# Designing a minibinder against an Actinoplanes acetyltransferase

The target is a GNAT superfamily N-acetyltransferase from Actinoplanes, or possibly one domain of it.

Target sequence: MEDLIQGGYVLTADPQRVDFTRVHRWLAEESYWAVGRSHDLVARSIDGSLPYSIFAGAEQVGFARAVTDGATFAWICDVFIDGTHRGRGLGKWLIDSILADLSERGVQRFLLATRDAQEVYRRSGFAELEGAHRFMEIDRRPTGNPILGRA

Starting binder: MKRQMTSAELREFQRRMDELSPEERRELAREKLAELEAHPELFEKSPFLRRAFLSYVEEEIAK

Here is the predicted structure of the unmutated complex.
Amino acid sequence: MEDLIQGGYVLTADPQRVDFTRVHRWLAEESYWAVGRSHDLVARSIDGSLPYSIFAGAEQVGFARAVTDGATFAWICDVFIDGTHRGRGLGKWLIDSILADLSERGVQRFLLATRDAQEVYRRSGFAELEGAHRFMEIDRRPTGNPILGRA
Amino acid sequence: MKRQMTSAELREFQRRMDELSPEERRELAREKLAELEAHPELFEKSPFLRRAFLSYVEEEIAK
């Protein structure tokens, strides 16, 4: 995917542009879903996924990653917009750009989980899962501590 | 070099650091920083592991 430019922001899928220190701080210290995630785990999670970043000049202000085979489905997670840049449509732009990039590759099914942003993702075309009973899990995380990223 | 740094080694390094005093942590972190800067070839197979290692040691030096 080529870089996208909108309203003084740049969106890029270039993994070399990821500001690891900033992204780690957002996930491990400022998110509700990834509190305390280690440097090692954040690095491995990005290595196993497609990272997407938004920049304001040299400063990274947004992040997300897609866990995907690039063909059959994608799990979108670890979506974070810097607090001082919220309310400007960056979250929707990030999600829409990921959907467009992966749809171009032929991916037709996208999943995410969110605690309280359902309306945001509904505007990008997500709907609540009709067949939720068809999803089964084995959850071996310590009591109530989610390890996987969420949107 | 044939040897590659692993994520388990970062976990073990962090565990070792947790057992040290603040000054001992900074000293060990500076030694590790020098090693990481001298040997980028140890991370050819792990694009973000070097960045994660650097991020961690730089945070500890700054404390």
């Amino acid at each position: 995917m080529e870089d996208l430019i909108q309203g003084g922001y740049v969106l890029t899928a270039d993994p070399q542009r990821v500001d690891f220190t900033r992204v780690h701080r957002w996930l491990a210290e400022e998110s509700y879903w990834a509190v305390g995630r280690s440097h090692d785990l954040v690095a491995r999670s990005i290595d196993g996924s497609l990272p997407y970043s938004i920049f304001a000049g040299a400063e990274q202000v947004g992040f997300a990653r897609a866990v995907t085979d690039g063909a059959t489905f994608a799990w979108i997670c670890d979506v974070f917009i810097d607090g001082t840049h919220r309310g400007r449509g960056l979250g929707k732009w990030l999600i829409d750009s990921i959907l467009a990039d992966l749809s171009e590759r032929g991916v037709q099914r996208f999943l995410l989980a969110t605690r309280d942003a359902q309306e945001v993702y509904r505007r990008s075309g997500f709907a609540e899962l009709e067949g939720a009973h068809r999803f089964m899990e084995i959850d071996r995380r310590p009591t109530g501590n989610p390890i996987l990223g969420r949107a | 070099m044939k040897r590659q740094m692993t994520s388990a080694e970062l976990r073990e390094f962090q565990r070792r650091m947790d057992e040290l005093s603040p000054e001992e942590r900074r000293e060990l972190a500076r030694e590790k920083l020098a090693e990481l800067e001298a040997h980028p070839e140890l991370f050819e197979k792990s694009p973000f592991l070097r960045r994660a290692f650097l991020s961690y040691v730089e945070e500890e030096i700054a404390k």

Every structure and binding outcome here comes from prediction, and none has been measured.

## 1. A52F

The starting binder is our first template, the design a variant is built on and compared with. Its A52, in helix 3, rests against target F20 and H39. Should we expect A52F to boost binding?

No, expect a steep decline. The variant cannot be placed reliably on the target, which suggests there is no room here for an aromatic ring.

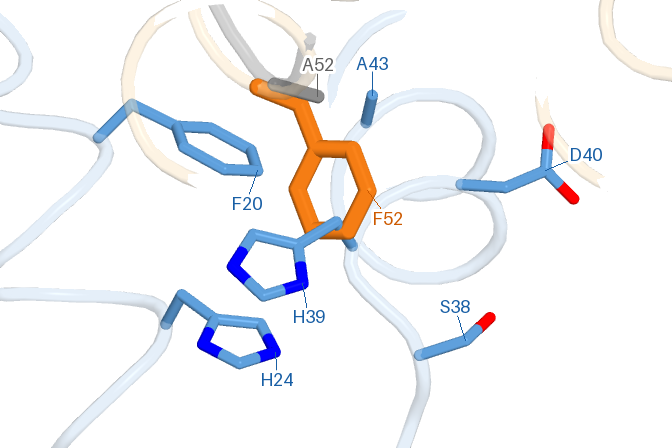
A52F laid onto the template's pose, with the old side chain gray, the new one orange, and target residues including F20 and H39 blue. These views use one predicted model apiece and draw its polar contacts as dashes; the text goes by what most predictions agree on, which may be fewer bonds.

## 2. Q14H

Binder Q14, in helix 1, only grazes target H39 and D40. Does the Q14H variant bind more tightly than the template?

No, predicted binding is weaker, and the binder's position becomes uncertain. A rigid ring may fit less easily than a flexible side chain, though such faint contacts offer little explanation.

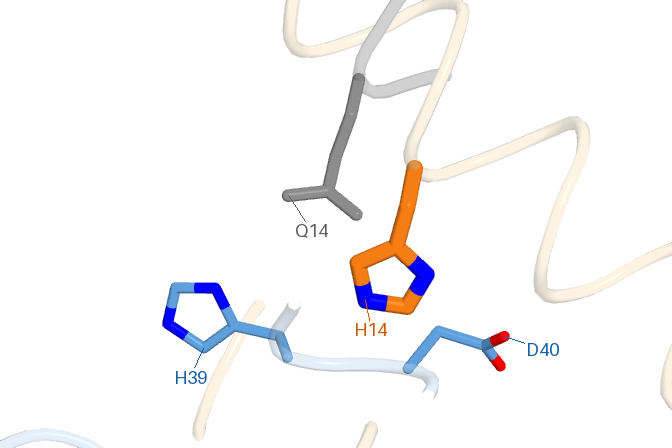
Q14H beside target H39 and D40.

## 3. S7Y

Binder S7, in helix 1, hydrogen-bonds to target D40 and touches R44. Is S7Y bad news for binding?

No, the prediction is good news, and S7Y enters the template. The tyrosine lies against target D40, A43, R44 and D47, hydrogen-bonding to D47 and the backbone of A43. Its ring probably helps by covering more of this target helix while offering a hydroxyl farther out. Elsewhere, binder Q14 gains a hydrogen bond to target D40, while binder L10 and R51 lose their packing against target H39 and F20, respectively.

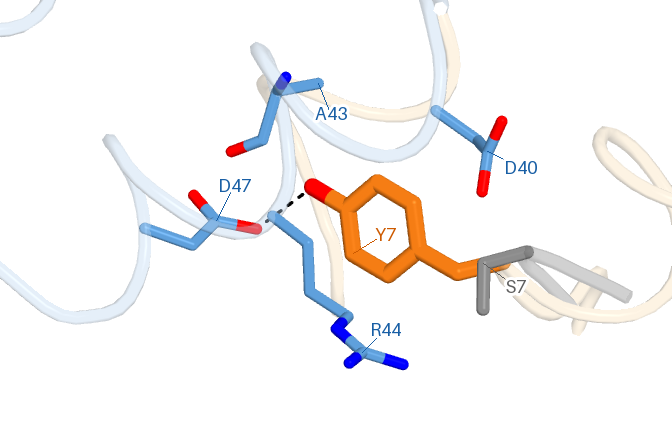
S7Y with target D40, A43, R44 and D47.

## 4. R51N

In the current template, R51 of helix 3 hydrogen-bonds to the backbone of target V18, a loop residue. Does the R51N variant hold on more tightly?

Seemingly not; its predicted grip loosens greatly. Asparagine touches target F20 but misses the backbone bond, probably because it lacks arginine's reach. Binder Q14 also loses its bond to target D40.

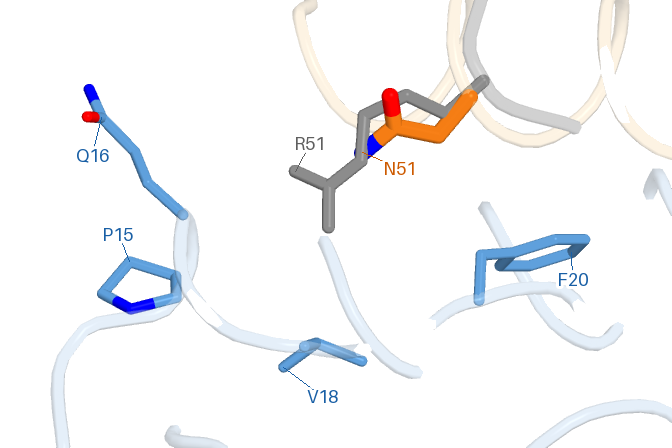
R51N with target P15, Q16, V18 and F20.

## 5. S55E

Binder S55, in helix 3, sits against target F20 and hydrogen-bonds to T21. If we swap in S55E, does the binder hold on any differently?

Yes, it is predicted to lose much of its hold, and no dependable arrangement of the complex emerges. Glutamate may be too long for this spot, and its charge would be costly to bury beside an aromatic ring.

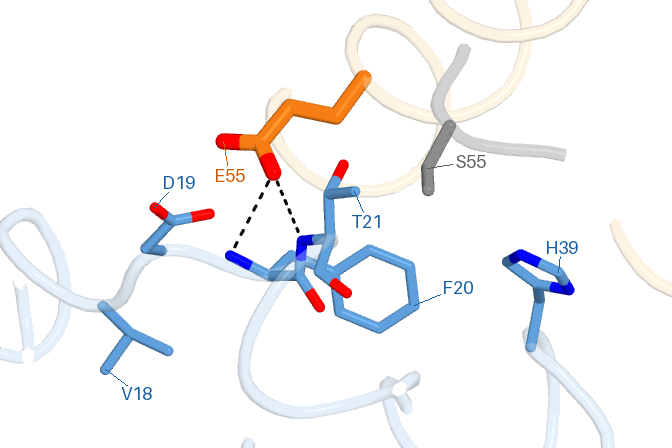
S55E with nearby target residues, including F20, T21 and H39.

## 6. F48L

The template's F48, in helix 3, contacts a nonpolar patch formed by target P15, V18, F20 and I46. What is the call on F48L: keep, cut or indifferent?

Keep; predicted binding improves, and the template now carries S7Y and F48L. Leucine settles against target F20, A43, I46 and D47, while binder Y7 stops packing against target D40. A smaller, branched side chain may match this surface better while remaining hydrophobic.

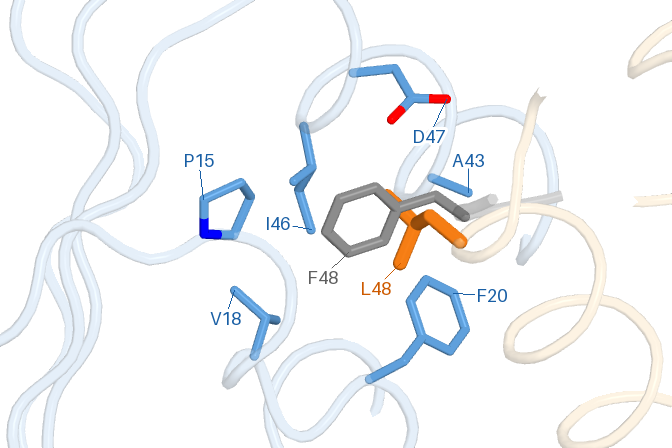
F48L among target P15, V18, F20, A43, I46 and D47.

## 7. S55L

Binder S55 still touches target F20 and hydrogen-bonds to T21. Should we expect S55L to strengthen binding?

No, expect a decline. Leucine contacts target F20, T21 and H39 but has no hydroxyl to bond with. Although binder Y7 gains a bond to the backbone of target A43, binder R51 loses those it makes in this template to the backbone of target P15 and Q16. Together with S55E, this suggests that the position suits a small, neutral hydrogen-bonding residue.

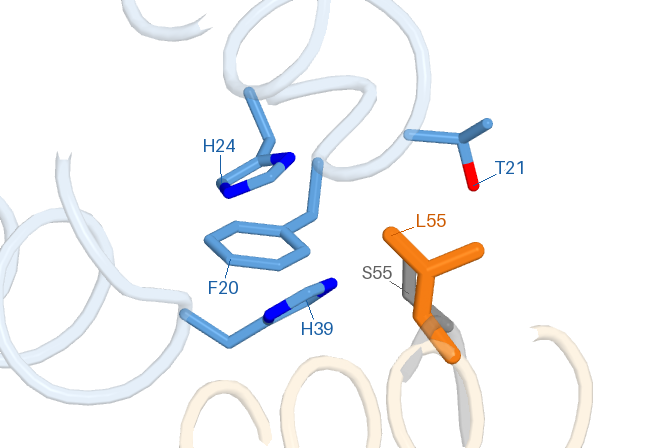
S55L with target F20, T21, H24 and H39.

## 8. Y56W

Binder Y56, in helix 3, leans on target H39. Does the Y56W variant bind more tightly than the template?

No, computed binding is far weaker. Tryptophan still meets target H39, but binder Q14 loses the hydrogen bond it makes in the template to that residue's backbone. The larger ring may disturb the fit around the histidine.

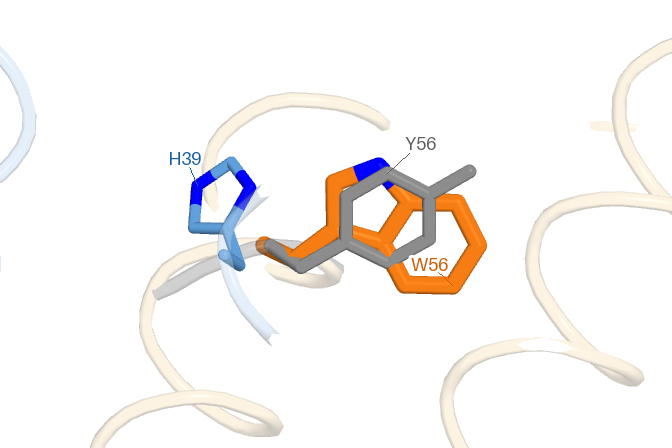
Y56W beside target H39.

## 9. Y7K

Binder Y7 lies along target A43, R44 and D47, with a hydrogen bond to D47. Is Y7K bad news for binding?

Yes, it is predicted to be very bad news, leaving the binder without a well-defined placement. Lysine could in principle pair with target D47, but losing the ring and bringing a positive charge near target R44 probably outweigh that.

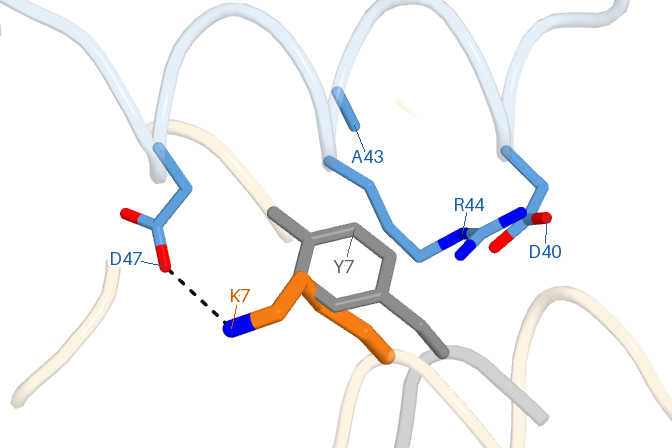
Y7K with target D40, A43, R44 and D47.

## 10. Y7L

Y7L puts a purely nonpolar side chain where binder Y7 meets target A43, R44 and D47. Does this variant hold on more tightly?

Seemingly not; its modelled grip loosens. Leucine keeps contact with target A43 and R44 but gives up D47. Binder Q14 now touches target D40, binder L48 loses target F20, and binder R51 loses its bond to the backbone of target Q16. Nonpolar packing appears to do only part of tyrosine's job, with reach and the hydroxyl likely supplying the rest.

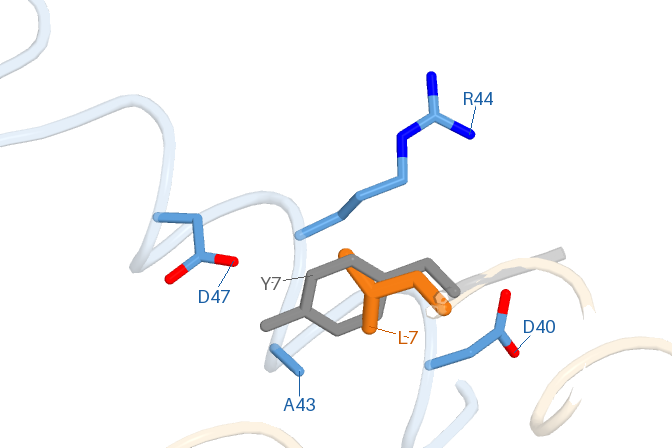
Y7L with target D40, A43, R44 and D47.

## 11. Y56G

The ring of binder Y56 rests on target H39. If we swap in Y56G, does the binder hold on any differently?

Yes, its predicted hold falls sharply. Glycine hardly reaches target H39, and binder Q14 moves its hydrogen bond from that residue's backbone to its side chain. Lost ring packing is a likely cause, and glycine may also destabilize helix 3.

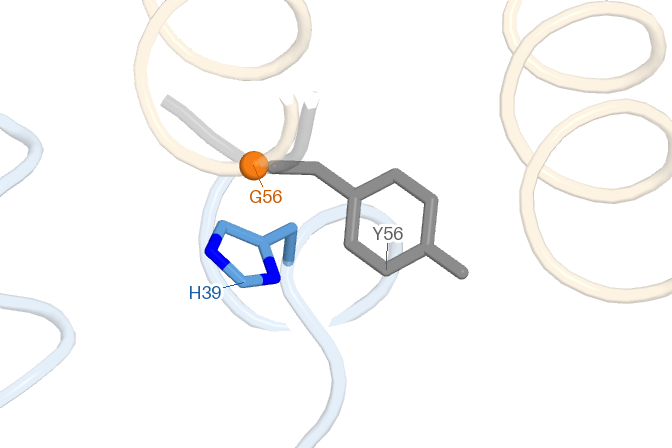
Y56G beside target H39.

## 12. Q14E

The template's Q14 hydrogen-bonds to the backbone of target H39. What is the call on Q14E: keep, cut or indifferent?

Keep; computed binding improves, and Q14E joins S7Y and F48L in the template. In the model, glutamate retains the backbone bond, and unlike histidine it closely preserves glutamine's shape. It also puts a negative charge near the negative target D40, so the contacts do not explain the gain.

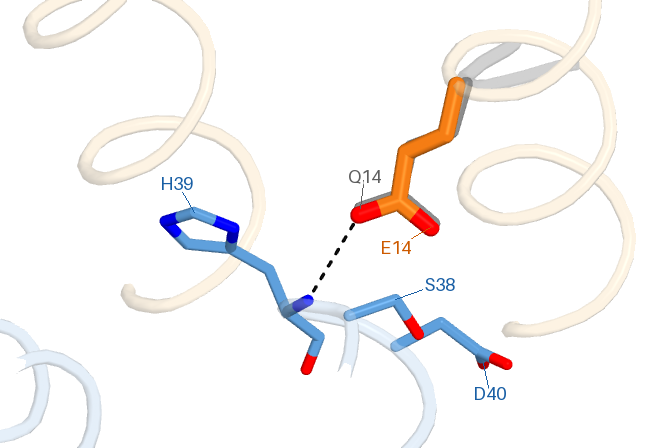
Q14E with target S38, H39 and D40.

## 13. E27R

Binder E27, in helix 2, makes no lasting contact with the target. Should we expect E27R to boost binding?

No, expect essentially no change, so the template keeps E27. Arginine finds no steady partner on the target either, and the charge reversal is probably too far from the interface to matter.

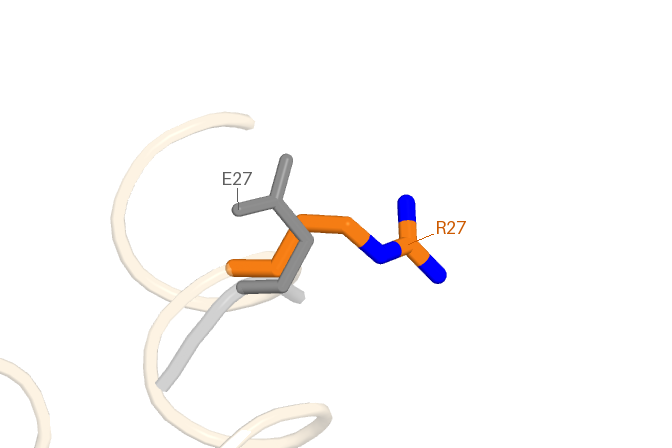
E27R, with no target residue near enough to be drawn.

## 14. L48A

Binder L48 nestles against target F20, A43, I46 and D47. Does the L48A variant bind more tightly than the template?

No, predicted binding is much weaker. Alanine merely brushes target D47. Binder R51 loses its bonds to the backbone of target P15 and Q16, and binder E14 no longer sits near target D40. Although leucine does better than the larger phenylalanine, shrinking further seems to leave the patch unfilled.

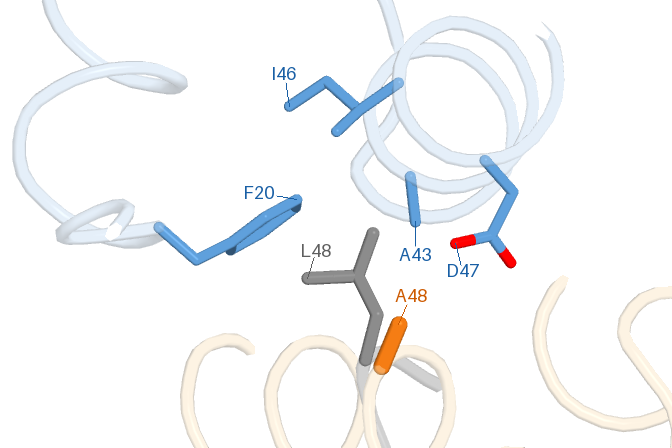
L48A with target F20, A43, I46 and D47.

## 15. L36I

Binder L36, in helix 2, has no consistent contact with the target. Is L36I bad news for binding?

No, the prediction is neither good nor bad, and the template keeps L36. Isoleucine also stays off the target, and so conservative a substitution probably leaves the fold much as it is.

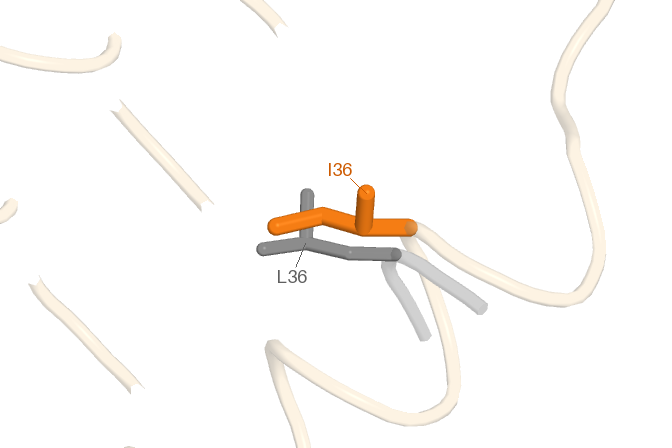
L36I, with no target residue near enough to be drawn.

## 16. A52T

In the current template, A52 sits against target F20. Does the A52T variant hold on more tightly?

Seemingly not; its predicted grip loosens drastically, and the binder can no longer be positioned with confidence. Since threonine and phenylalanine both fare so poorly, the space probably admits little more than a methyl group.

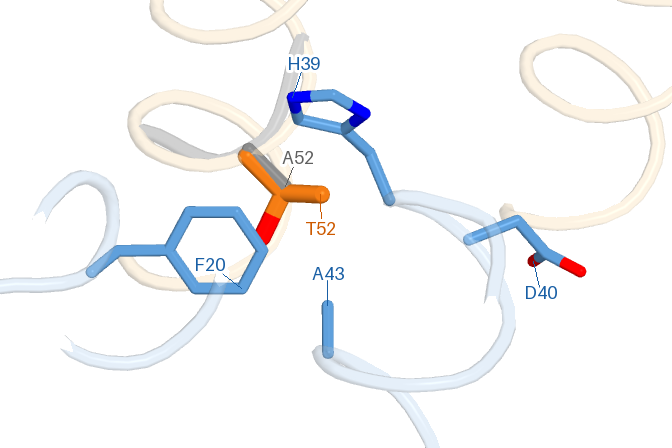
A52T laid onto the template's pose, with target F20, H39, D40 and A43.

## 17. E59R

Binder E59, in helix 3, hydrogen-bonds to target H39 and lies near target E29, which shares its negative charge. If we swap in E59R, does the binder hold on any differently?

Yes, it is expected to hold far less well, and no clear binding arrangement appears. Arginine would remove the repulsion, but glutamate's bond to the histidine may be worth more, or the longer side chain may not fit.

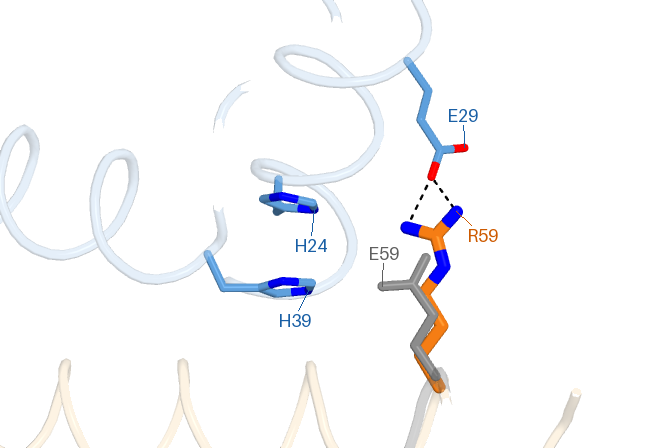
E59R with target H24, E29 and H39.

## 18. L10N

Binder L10, in helix 1, presses against target D40. What is the call on L10N: keep, cut or indifferent?

Cut; predicted binding worsens greatly. Asparagine only skims target D40, while binder E14 loses its bond to the backbone of target H39 and its closeness to D40. Leucine's nonpolar bulk and preference for helices may keep helix 1 seated, even against a charged partner.

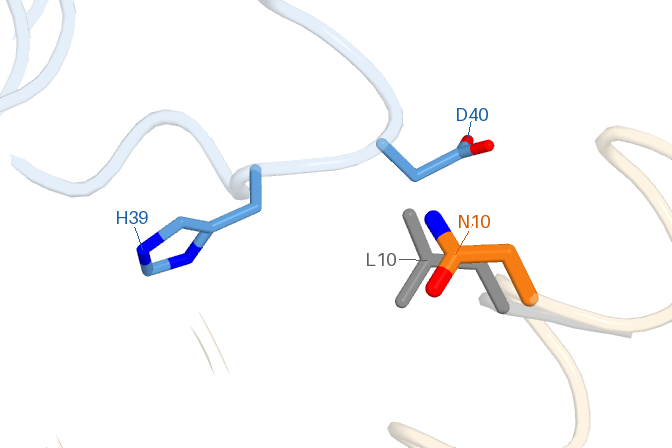
L10N with target H39 and D40.

## 19. Y56N

Binder Y56 still lays its ring against target H39. Should we expect Y56N to boost binding?

No, expect a large decline. Asparagine touches target H39 and even hydrogen-bonds to it, and binder S55 gains packing against target T21, so the contacts alone do not account for the loss. With tryptophan and glycine also doing poorly, tyrosine's particular size and shape seem to matter.

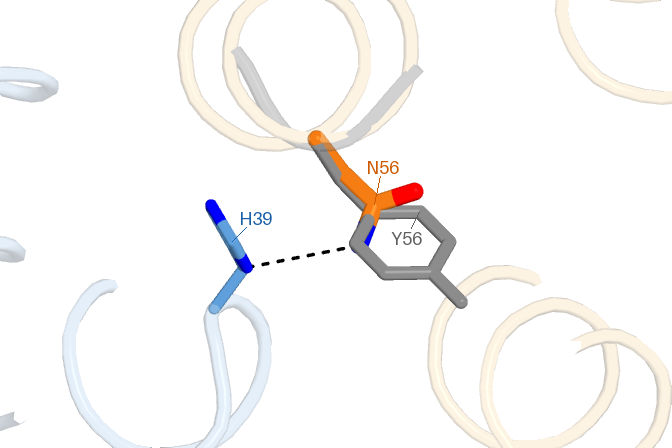
Y56N beside target H39.

## What this target wants from a binder

The best design carries S7Y, Q14E and F48L. It is predicted to bind far better than the starting binder, and its interface is modelled with confidence.

Final binder: MKRQMTYAELREFERRMDELSPEERRELAREKLAELEAHPELFEKSPLLRRAFLSYVEEEIAK

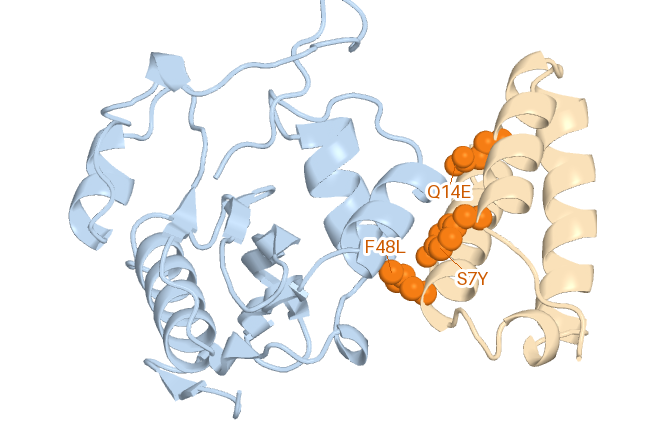
The final complex, with the target pale blue, the binder pale orange and the side chains from S7Y, Q14E and F48L as orange spheres.

The predictions favor a binder that uses helices 1 and 3 to cover the target helix from H39 to D47 and the neighboring patch around target F20. The substitutions tried in helix 2 make little difference.

On helix 1, they favor tyrosine at position 7, where it can both pack along the target helix and hydrogen-bond to target D47. Position 10 does better with nonpolar leucine than with asparagine, and position 14 does best with glutamate, for reasons that remain unclear. Binder R11 forms a salt bridge with target D40, though no variant tests its importance.

On helix 3, they favor a medium-sized hydrophobic residue at 48, with leucine ahead of phenylalanine and alanine, and a long hydrogen-bond donor, arginine, at 51 to reach the target backbone. Binder A52 and S55 are best kept small against target F20, with the serine hydroxyl bonding to target T21. Binder Y56 and E59 supply a ring and a hydrogen-bond partner for target H39.

The predictions argue against adding bulk at binder positions 52 and 55, trimming 10, 48 or 51, resizing the side chain at 56, and placing a positive charge at 7 or 59. They also caution against judging by a single contact: Y56N gains a hydrogen bond yet is predicted to bind far worse, while Q14E brings like charges together yet is predicted to bind better.